# A minibinder against a DUF5666 domain

A binder at this site had to cover greasy side chains on exposed β-strands while also accommodating the arginines and other polar groups around them. The target was a DUF5666 domain-containing protein from Streptomyces sp. t39, and the binder was a 78-residue helical miniprotein. All structures and binding effects described here were computed, and none was measured.

Target sequence: MAVVHLGHHQAPAVGTTIDRVHAGATVSATVTLRSIRPTHSGRAAGVVTALAGGKSTIVTFSADAYRRHARILTPGTRLIVRGQVTDIDRQRVLDVRAAVEVTV

Starting binder: MTQDEFADNVPRMTIRDLRRALRAAKRRRKIVRKYRRRVEESGGSEEEIREARDLDEESKNLYRMIKVGLKLMLGLIQ

The two are predicted to dock like this:
Amino acid sequence: MAVVHLGHHQAPAVGTTIDRVHAGATVSATVTLRSIRPTHSGRAAGVVTALAGGKSTIVTFSADAYRRHARILTPGTRLIVRGQVTDIDRQRVLDVRAAVEVTV
Amino acid sequence: MTQDEFADNVPRMTIRDLRRALRAAKRRRKIVRKYRRRVEESGGSEEEIREARDLDEESKNLYRMIKVGLKLMLGLIQ
């Protein structure tokens, strides 16, 4: 009987689009909003998790972006977000410019 | 505290709560890093090493998340 070494034991971890791009890139991603709160000057921040098993990511909203999207920024909501990725103190942050709720 | 617990609780945390959590996460980060190094250096089993590395990564990620979260609340970054 032959011993089979299956490549799927070595399959790479699949990251989200947010985790896989260089800092500075603009991306769209499907996420779940875990939390959201105001921070300062009308701005807000929260935490999202990627649909495909990525790390938790901090999201930020300008005052205008937060105001525009406030009605859909409810914890537990699945969203498609678009924004610019940065790394701050080795923590990935997405500055969200647009968001839409996924209702499926 | 885990990343999931932090994510769920952060809306109700004061700045003082965040500073306290950051200090605790920093202390835990140092302890977990020493433990992971000890396991690697003592020749632990492959499973023991993997578990220690996972714990180390989790402690690192939590510390970083709290630190940036606090900076955002204080207006030190956007």

At the start, the binder's first helix lay against target Arg34, Ser35, Arg37 and Val47. Its third helix covered target Ile58, Thr60 and Ile88 and reached the loop bearing Asp89 and Arg90. A script chose the swaps, making each design from the best one so far, the incumbent. All swaps were in the binder.

## 1. Pro11Gly/Ile77Val

The paired swaps Pro11Gly/Ile77Val improved predicted binding. In the first helix, Pro11 had rested on target Ser35, whereas glycine only grazed Ser35, Ile36 and Arg37. Near the binder's C-terminus, Val77 kept the contact that isoleucine had made with target Ile88. Removing proline may have relaxed the helix, but the contacts did not explain the gain, and neither swap could be credited alone. Both were carried forward.

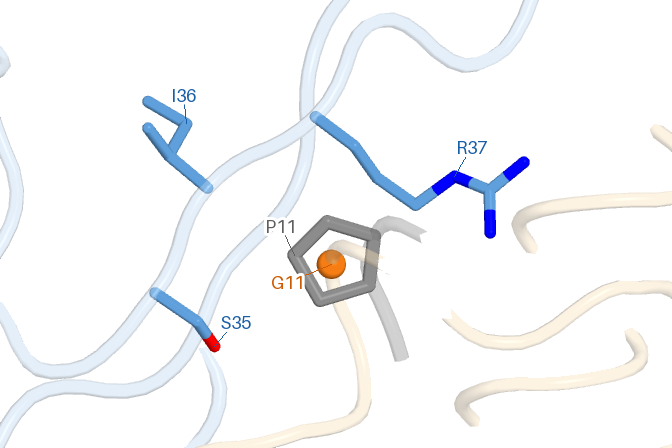
Pro11Gly beside target Ser35, Ile36 and Arg37, with the old side chain in gray, the new one in orange and target residues in blue. These views use one predicted model apiece and draw its polar contacts as dashes; some don't hold up in repeat predictions, and the text doesn't count them.

## 2. Asp8Glu/Met73Arg

Asp8Glu/Met73Arg scored far below the incumbent, and the complex could not be modelled reliably. Binder Asp8 had formed a salt bridge with target Arg34, and Met73, in the third helix, had lain against target Arg37 and Thr39. Glutamate preserved the charge at position 8, while arginine at 73 would have brought a positive charge toward Arg37. Repulsion there was plausible, though the swaps were not separated.

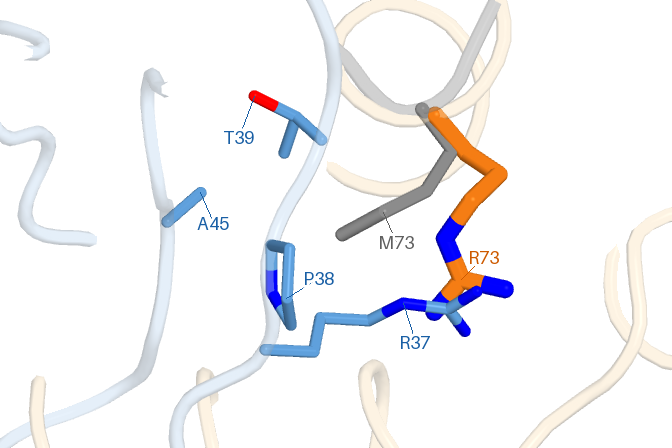
Met73Arg, laid onto the earlier pose, with target Arg37, Pro38, Thr39 and Ala45.

## 3. Met73Glu

Met73Glu was computed to be strongly unfavorable. The glutamate formed a salt bridge with target Arg43 and hydrogen bonds to Thr39 and Ser41, but the binder sat in a different pose and position 73 no longer leaned on Arg37. The new polar contacts apparently did not make up for the original arrangement, in which an uncharged, flexible methionine could lie along the arginine side chain.

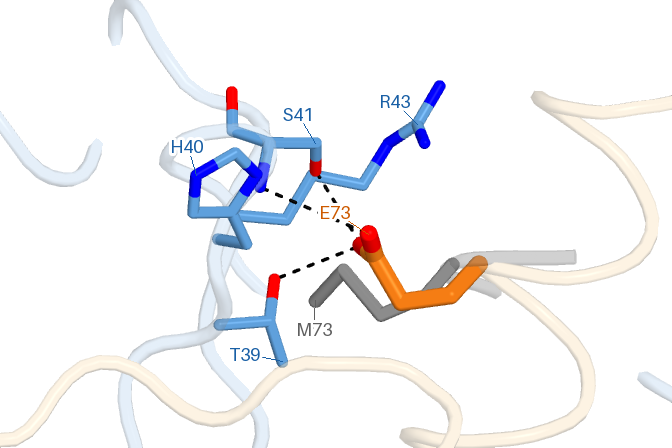
Met73Glu with target Thr39, His40, Ser41 and Arg43, the old binder laid onto the new pose.

## 4. Asp8Arg

With Asp8Arg, predicted binding was sharply reduced. The salt bridge to target Arg34 gave way to two positive side chains close together, so an attraction had probably become a repulsion. Binder Gln3 gained a contact with target Ser56, which did not rescue the design.

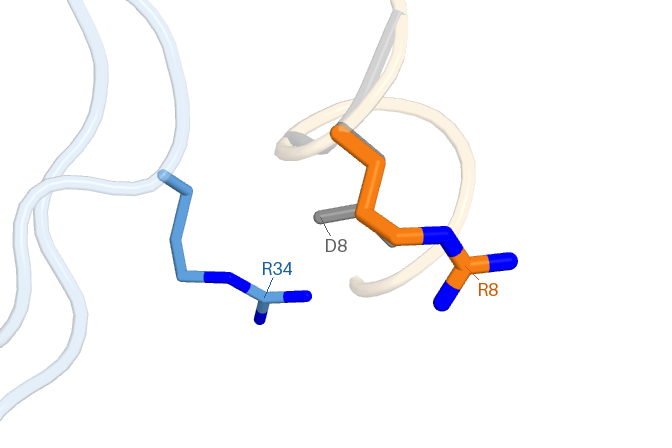
Asp8Arg next to target Arg34.

## 5. Asn61His

Asn61His scored above the incumbent. In the third helix, Asn61 had only brushed target Gln91. Histidine lay against target Lys55 and hydrogen-bonded to Gln91 and the backbone of Ser56, while binder Gln3 gained hydrogen bonds to Ser56. The larger ring, able both to pack and to hydrogen-bond, seemed to span a polar gap that asparagine had left open. This design became the incumbent.

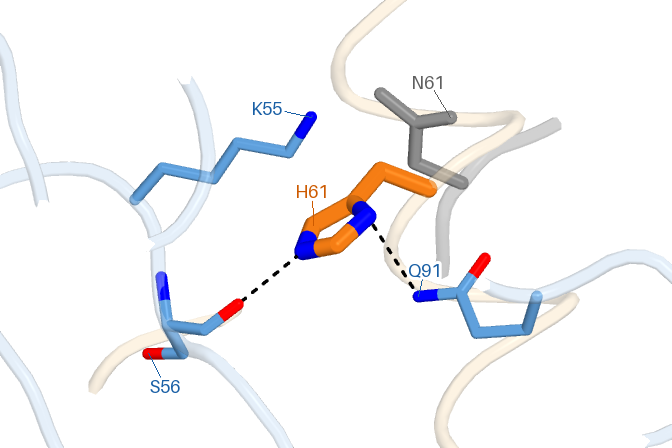
Asn61His among target Lys55, Ser56 and Gln91.

## 6. Met65Ser

Met65Ser was expected to hurt binding badly, and it left no dependable pose. From the third helix, Met65 had reached across target Val47, Ser56 and Ile58. Serine was short and polar, and likely left this largely hydrophobic patch uncovered.

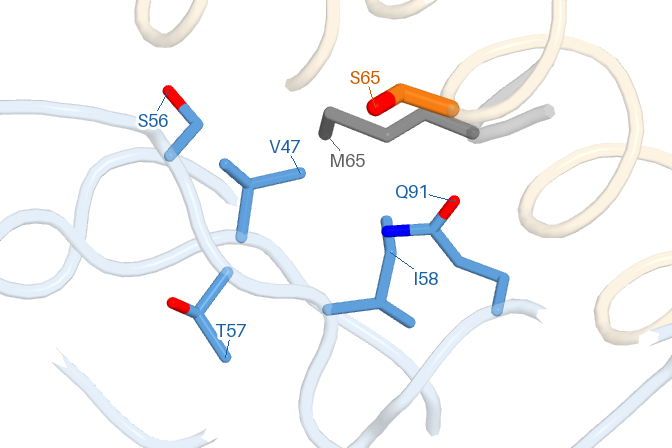
Met65Ser with target Val47, Ser56, Thr57, Ile58 and Gln91.

## 7. His61Glu/Val68Tyr

Together, His61Glu/Val68Tyr greatly reduced predicted binding, and the binder's placement became uncertain. His61 had linked target Lys55, Ser56 and Gln91, while Val68 had nestled among target Ile58, Ile88 and Gln91. Glutamate could not donate hydrogen bonds as histidine could, and tyrosine may have been too large for the valine's space. Either swap, or both, could have been responsible.

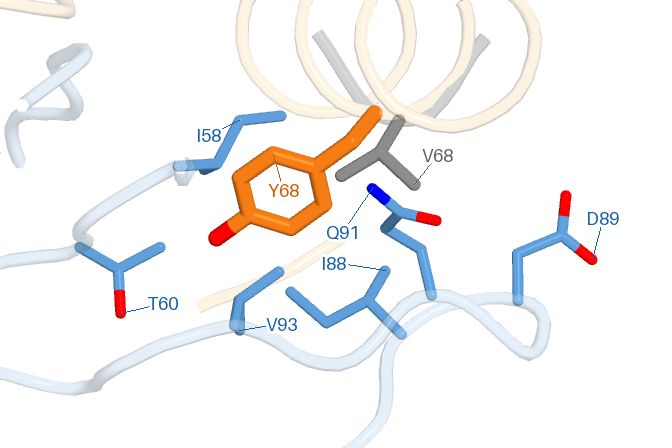
Val68Tyr, laid onto the earlier pose, with target Ile58, Thr60, Ile88, Asp89, Gln91 and Val93.

## 8. Ala7Gln/Gly69Arg

The design with Ala7Gln/Gly69Arg fell far below the incumbent and gave no trustworthy complex. In the first helix, Ala7 had sat against target Arg34 and Val47, with a backbone hydrogen bond to Ser35. Gly69, in the third helix, had just skimmed target Ile58. Both swaps put long polar side chains in place of very small residues, so crowding was a reasonable guess, though it could not be pinned on either one.

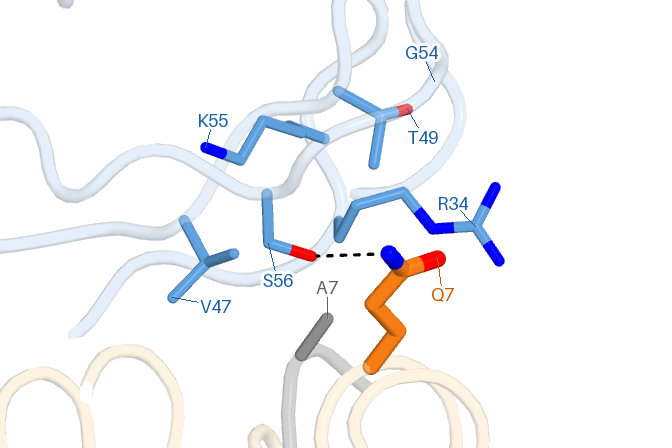
Ala7Gln with target Arg34, Val47, Thr49, Gly54, Lys55 and Ser56.

## 9. Val68Phe

Val68Phe proved highly unfavorable in the computation. Phenylalanine kept valine's partners, target Ile58, Ile88 and Gln91, and also reached Val93. Along the same helix, however, binder His61 lost its hydrogen bond to Gln91, Arg64 lost its packing on Gln91, and Lys67 lost its packing on target Asp89. Some new contacts from the first helix did not compensate. The ring probably nudged the third helix out of place, which would also fit the result for the design containing tyrosine here.

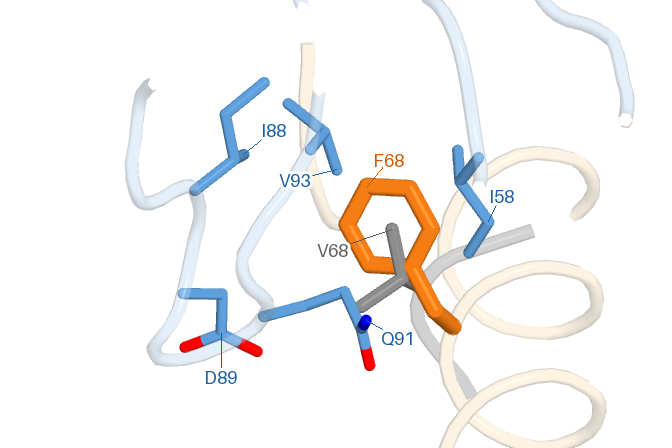
Val68Phe among target Ile58, Ile88, Asp89, Gln91 and Val93.

## 10. Asp4Tyr

Asp4Tyr left predicted binding about unchanged. Near the start of the first helix, Asp4 had formed a salt bridge with target Arg34. Tyrosine instead lay on target Thr49 and Gly54 and hydrogen-bonded to the Gly54 backbone. These contacts may have offset the lost bridge, particularly with binder Asp8 still available to Arg34. The incumbent kept its aspartate.

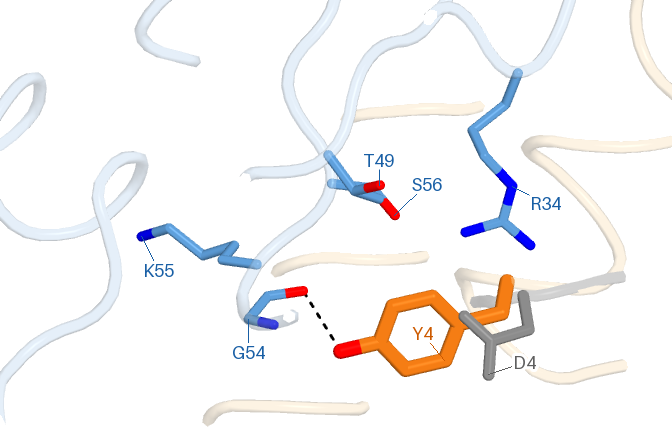
Asp4Tyr with target Arg34, Thr49, Gly54, Lys55 and Ser56.

## 11. Gln3Arg

Gln3Arg scored below the incumbent. Glutamine had packed against target Ser56 and hydrogen-bonded to its side chain and backbone, whereas arginine made only glancing contact with Lys55 and Ser56. Binder His61 also lost its hold on those residues, and Arg64 came away from target Gln91. A longer, positive side chain seemed poorly suited to a loop that already carried a lysine.

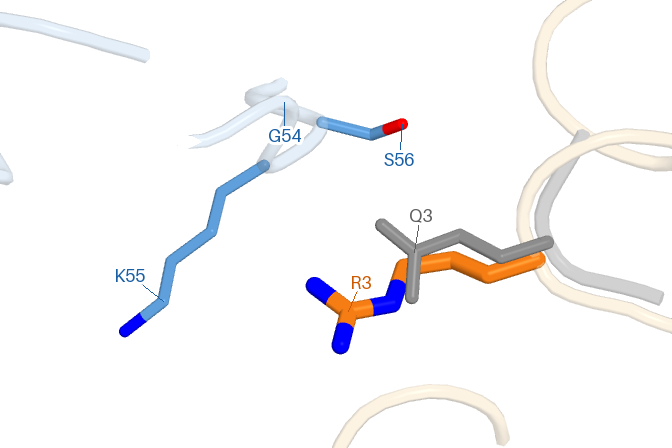
Gln3Arg near target Gly54, Lys55 and Ser56.

## 12. Ala7Gly/Lys71Gln

Ala7Gly/Lys71Gln scored about level with the incumbent. Glycine kept the backbone hydrogen bond to target Ser35 but gave up alanine's packing on Arg34 and Val47. In the third helix, Gln71 replaced lysine's salt bridge to target Asp89 with a hydrogen bond and still lay against it. Binder Gln3 lost its bond to the target Ser56 side chain, and Lys67 its packing on Asp89. Both swaps appeared tolerable, although opposing effects could have cancelled, and neither was kept.

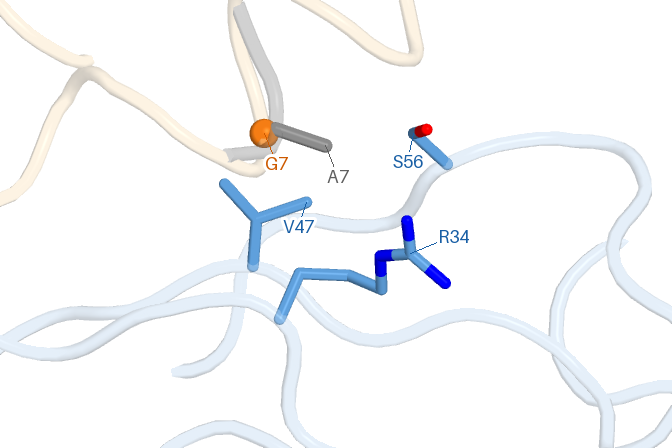
Ala7Gly with target Arg34, Val47 and Ser56.

## 13. Lys67Leu/Leu72Phe

Predicted binding dropped steeply with Lys67Leu/Leu72Phe, and no reliable pose emerged. Both positions were in the third helix. Lys67 had formed a salt bridge with target Asp89, despite lying near Arg90, and Leu72 had rested on target Thr60. Leucine at 67 removed the charge pairing, and phenylalanine at 72 added bulk that may not have fitted. Their separate costs remained unknown.

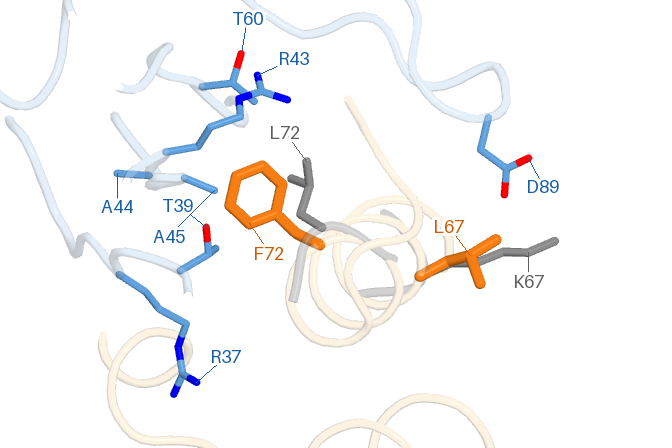
Leu72Phe and Lys67Leu with target Arg37, Thr39, Arg43, Thr60 and Asp89.

## 14. Ala7Phe

Ala7Phe was expected to hurt considerably. The ring still touched target Arg34 and Val47 and extended to Ser56, but the backbone hydrogen bond to Ser35 disappeared, as did binder Gln3's contacts with Ser56. The larger side chain probably held the first helix away from the strand and displaced Gln3.

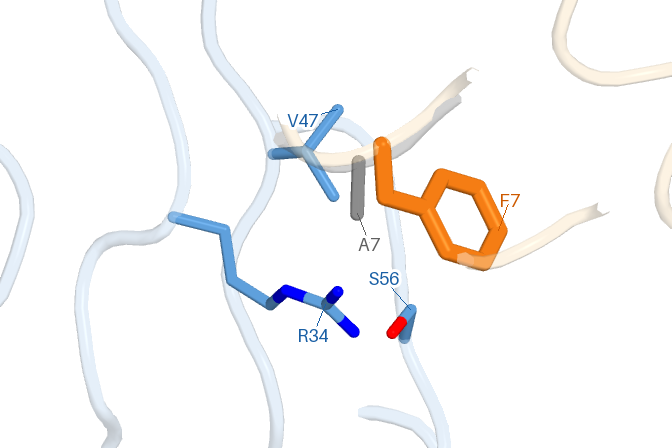
Ala7Phe against target Arg34, Val47 and Ser56.

## 15. Ala7Leu

Ala7Leu ranked far below the incumbent. Like phenylalanine, leucine touched target Arg34, Val47 and Ser56 at the expense of the Ser35 backbone bond and binder Gln3's grip on Ser56. A new backbone bond from binder Gly11 to target Arg37 was not enough. With glycine tolerated in design 12, and larger residues appearing only in much poorer designs, size seemed to be the limit at position 7.

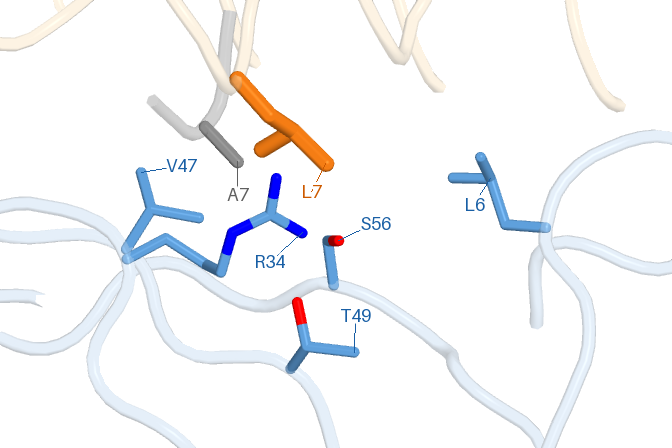
Ala7Leu with target Leu6, Arg34, Val47, Thr49 and Ser56.

## 16. Gly11Trp

Gly11Trp was computed to be favorable. Where glycine had scarcely met the target, tryptophan spread over Ser35, Ile36, Arg37, Ala45, Gly46 and Val47 and hydrogen-bonded to Ser35. Binder Phe6 also gained contact with target Ile58. Binder Val10 lost its backbone bond to target Arg37, and Gln3 kept only its bond to the Ser56 backbone. The small side chains of Ala45 and Gly46 probably left room for a broad ring to cover surface that neither proline nor glycine had reached. The swap was kept.

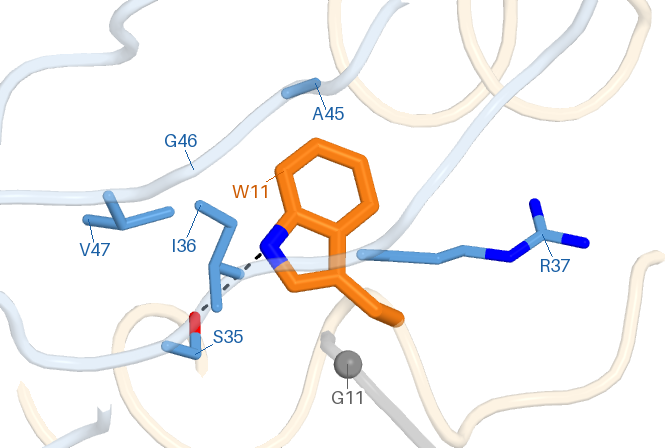
Gly11Trp over target Ser35, Ile36, Arg37, Ala45, Gly46 and Val47.

## The resulting binder

Design 16 was the best overall. It differed from the start by Pro11Trp/Asn61His/Ile77Val, its predicted binding was greatly improved, and its interface was modelled with confidence.

Final binder: MTQDEFADNVWRMTIRDLRRALRAAKRRRKIVRKYRRRVEESGGSEEEIREARDLDEESKHLYRMIKVGLKLMLGLVQ

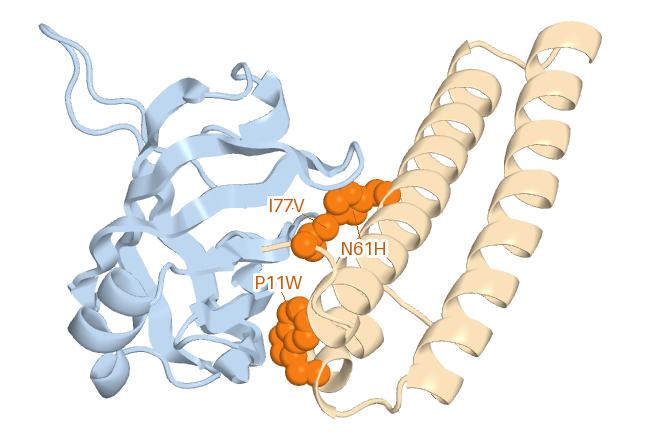
The whole final complex, with the target in pale blue, the binder in pale orange and the side chains that differ from the start as orange spheres.

## What this target wanted

The predictions favored bulk only where the target had room for it. On the binder's first helix, that meant tryptophan at 11, over the strands around target Ala45 and Gly46, but a very small residue at 7, where the backbone approached Ser35. On the third helix, they favored a long hydrophobic methionine at 65 against target Ile58, a compact valine at 68 between Ile58 and Ile88, and an uncharged methionine at 73 along Arg37.

Around this core, the preferred polar residues were aspartate at 8 for target Arg34, histidine at 61 between Ser56 and Gln91, and glutamine at 3 beside Ser56. Lysines at 67 and 71 paired with target Asp89, though neither was tested alone, and positions 4 and 71 appeared to tolerate change. The swaps to avoid were those that put positive charge at 3 or 8, a charged residue at 73, a small polar residue at 65, or large side chains at 7 or 68, even when they made new contacts of their own.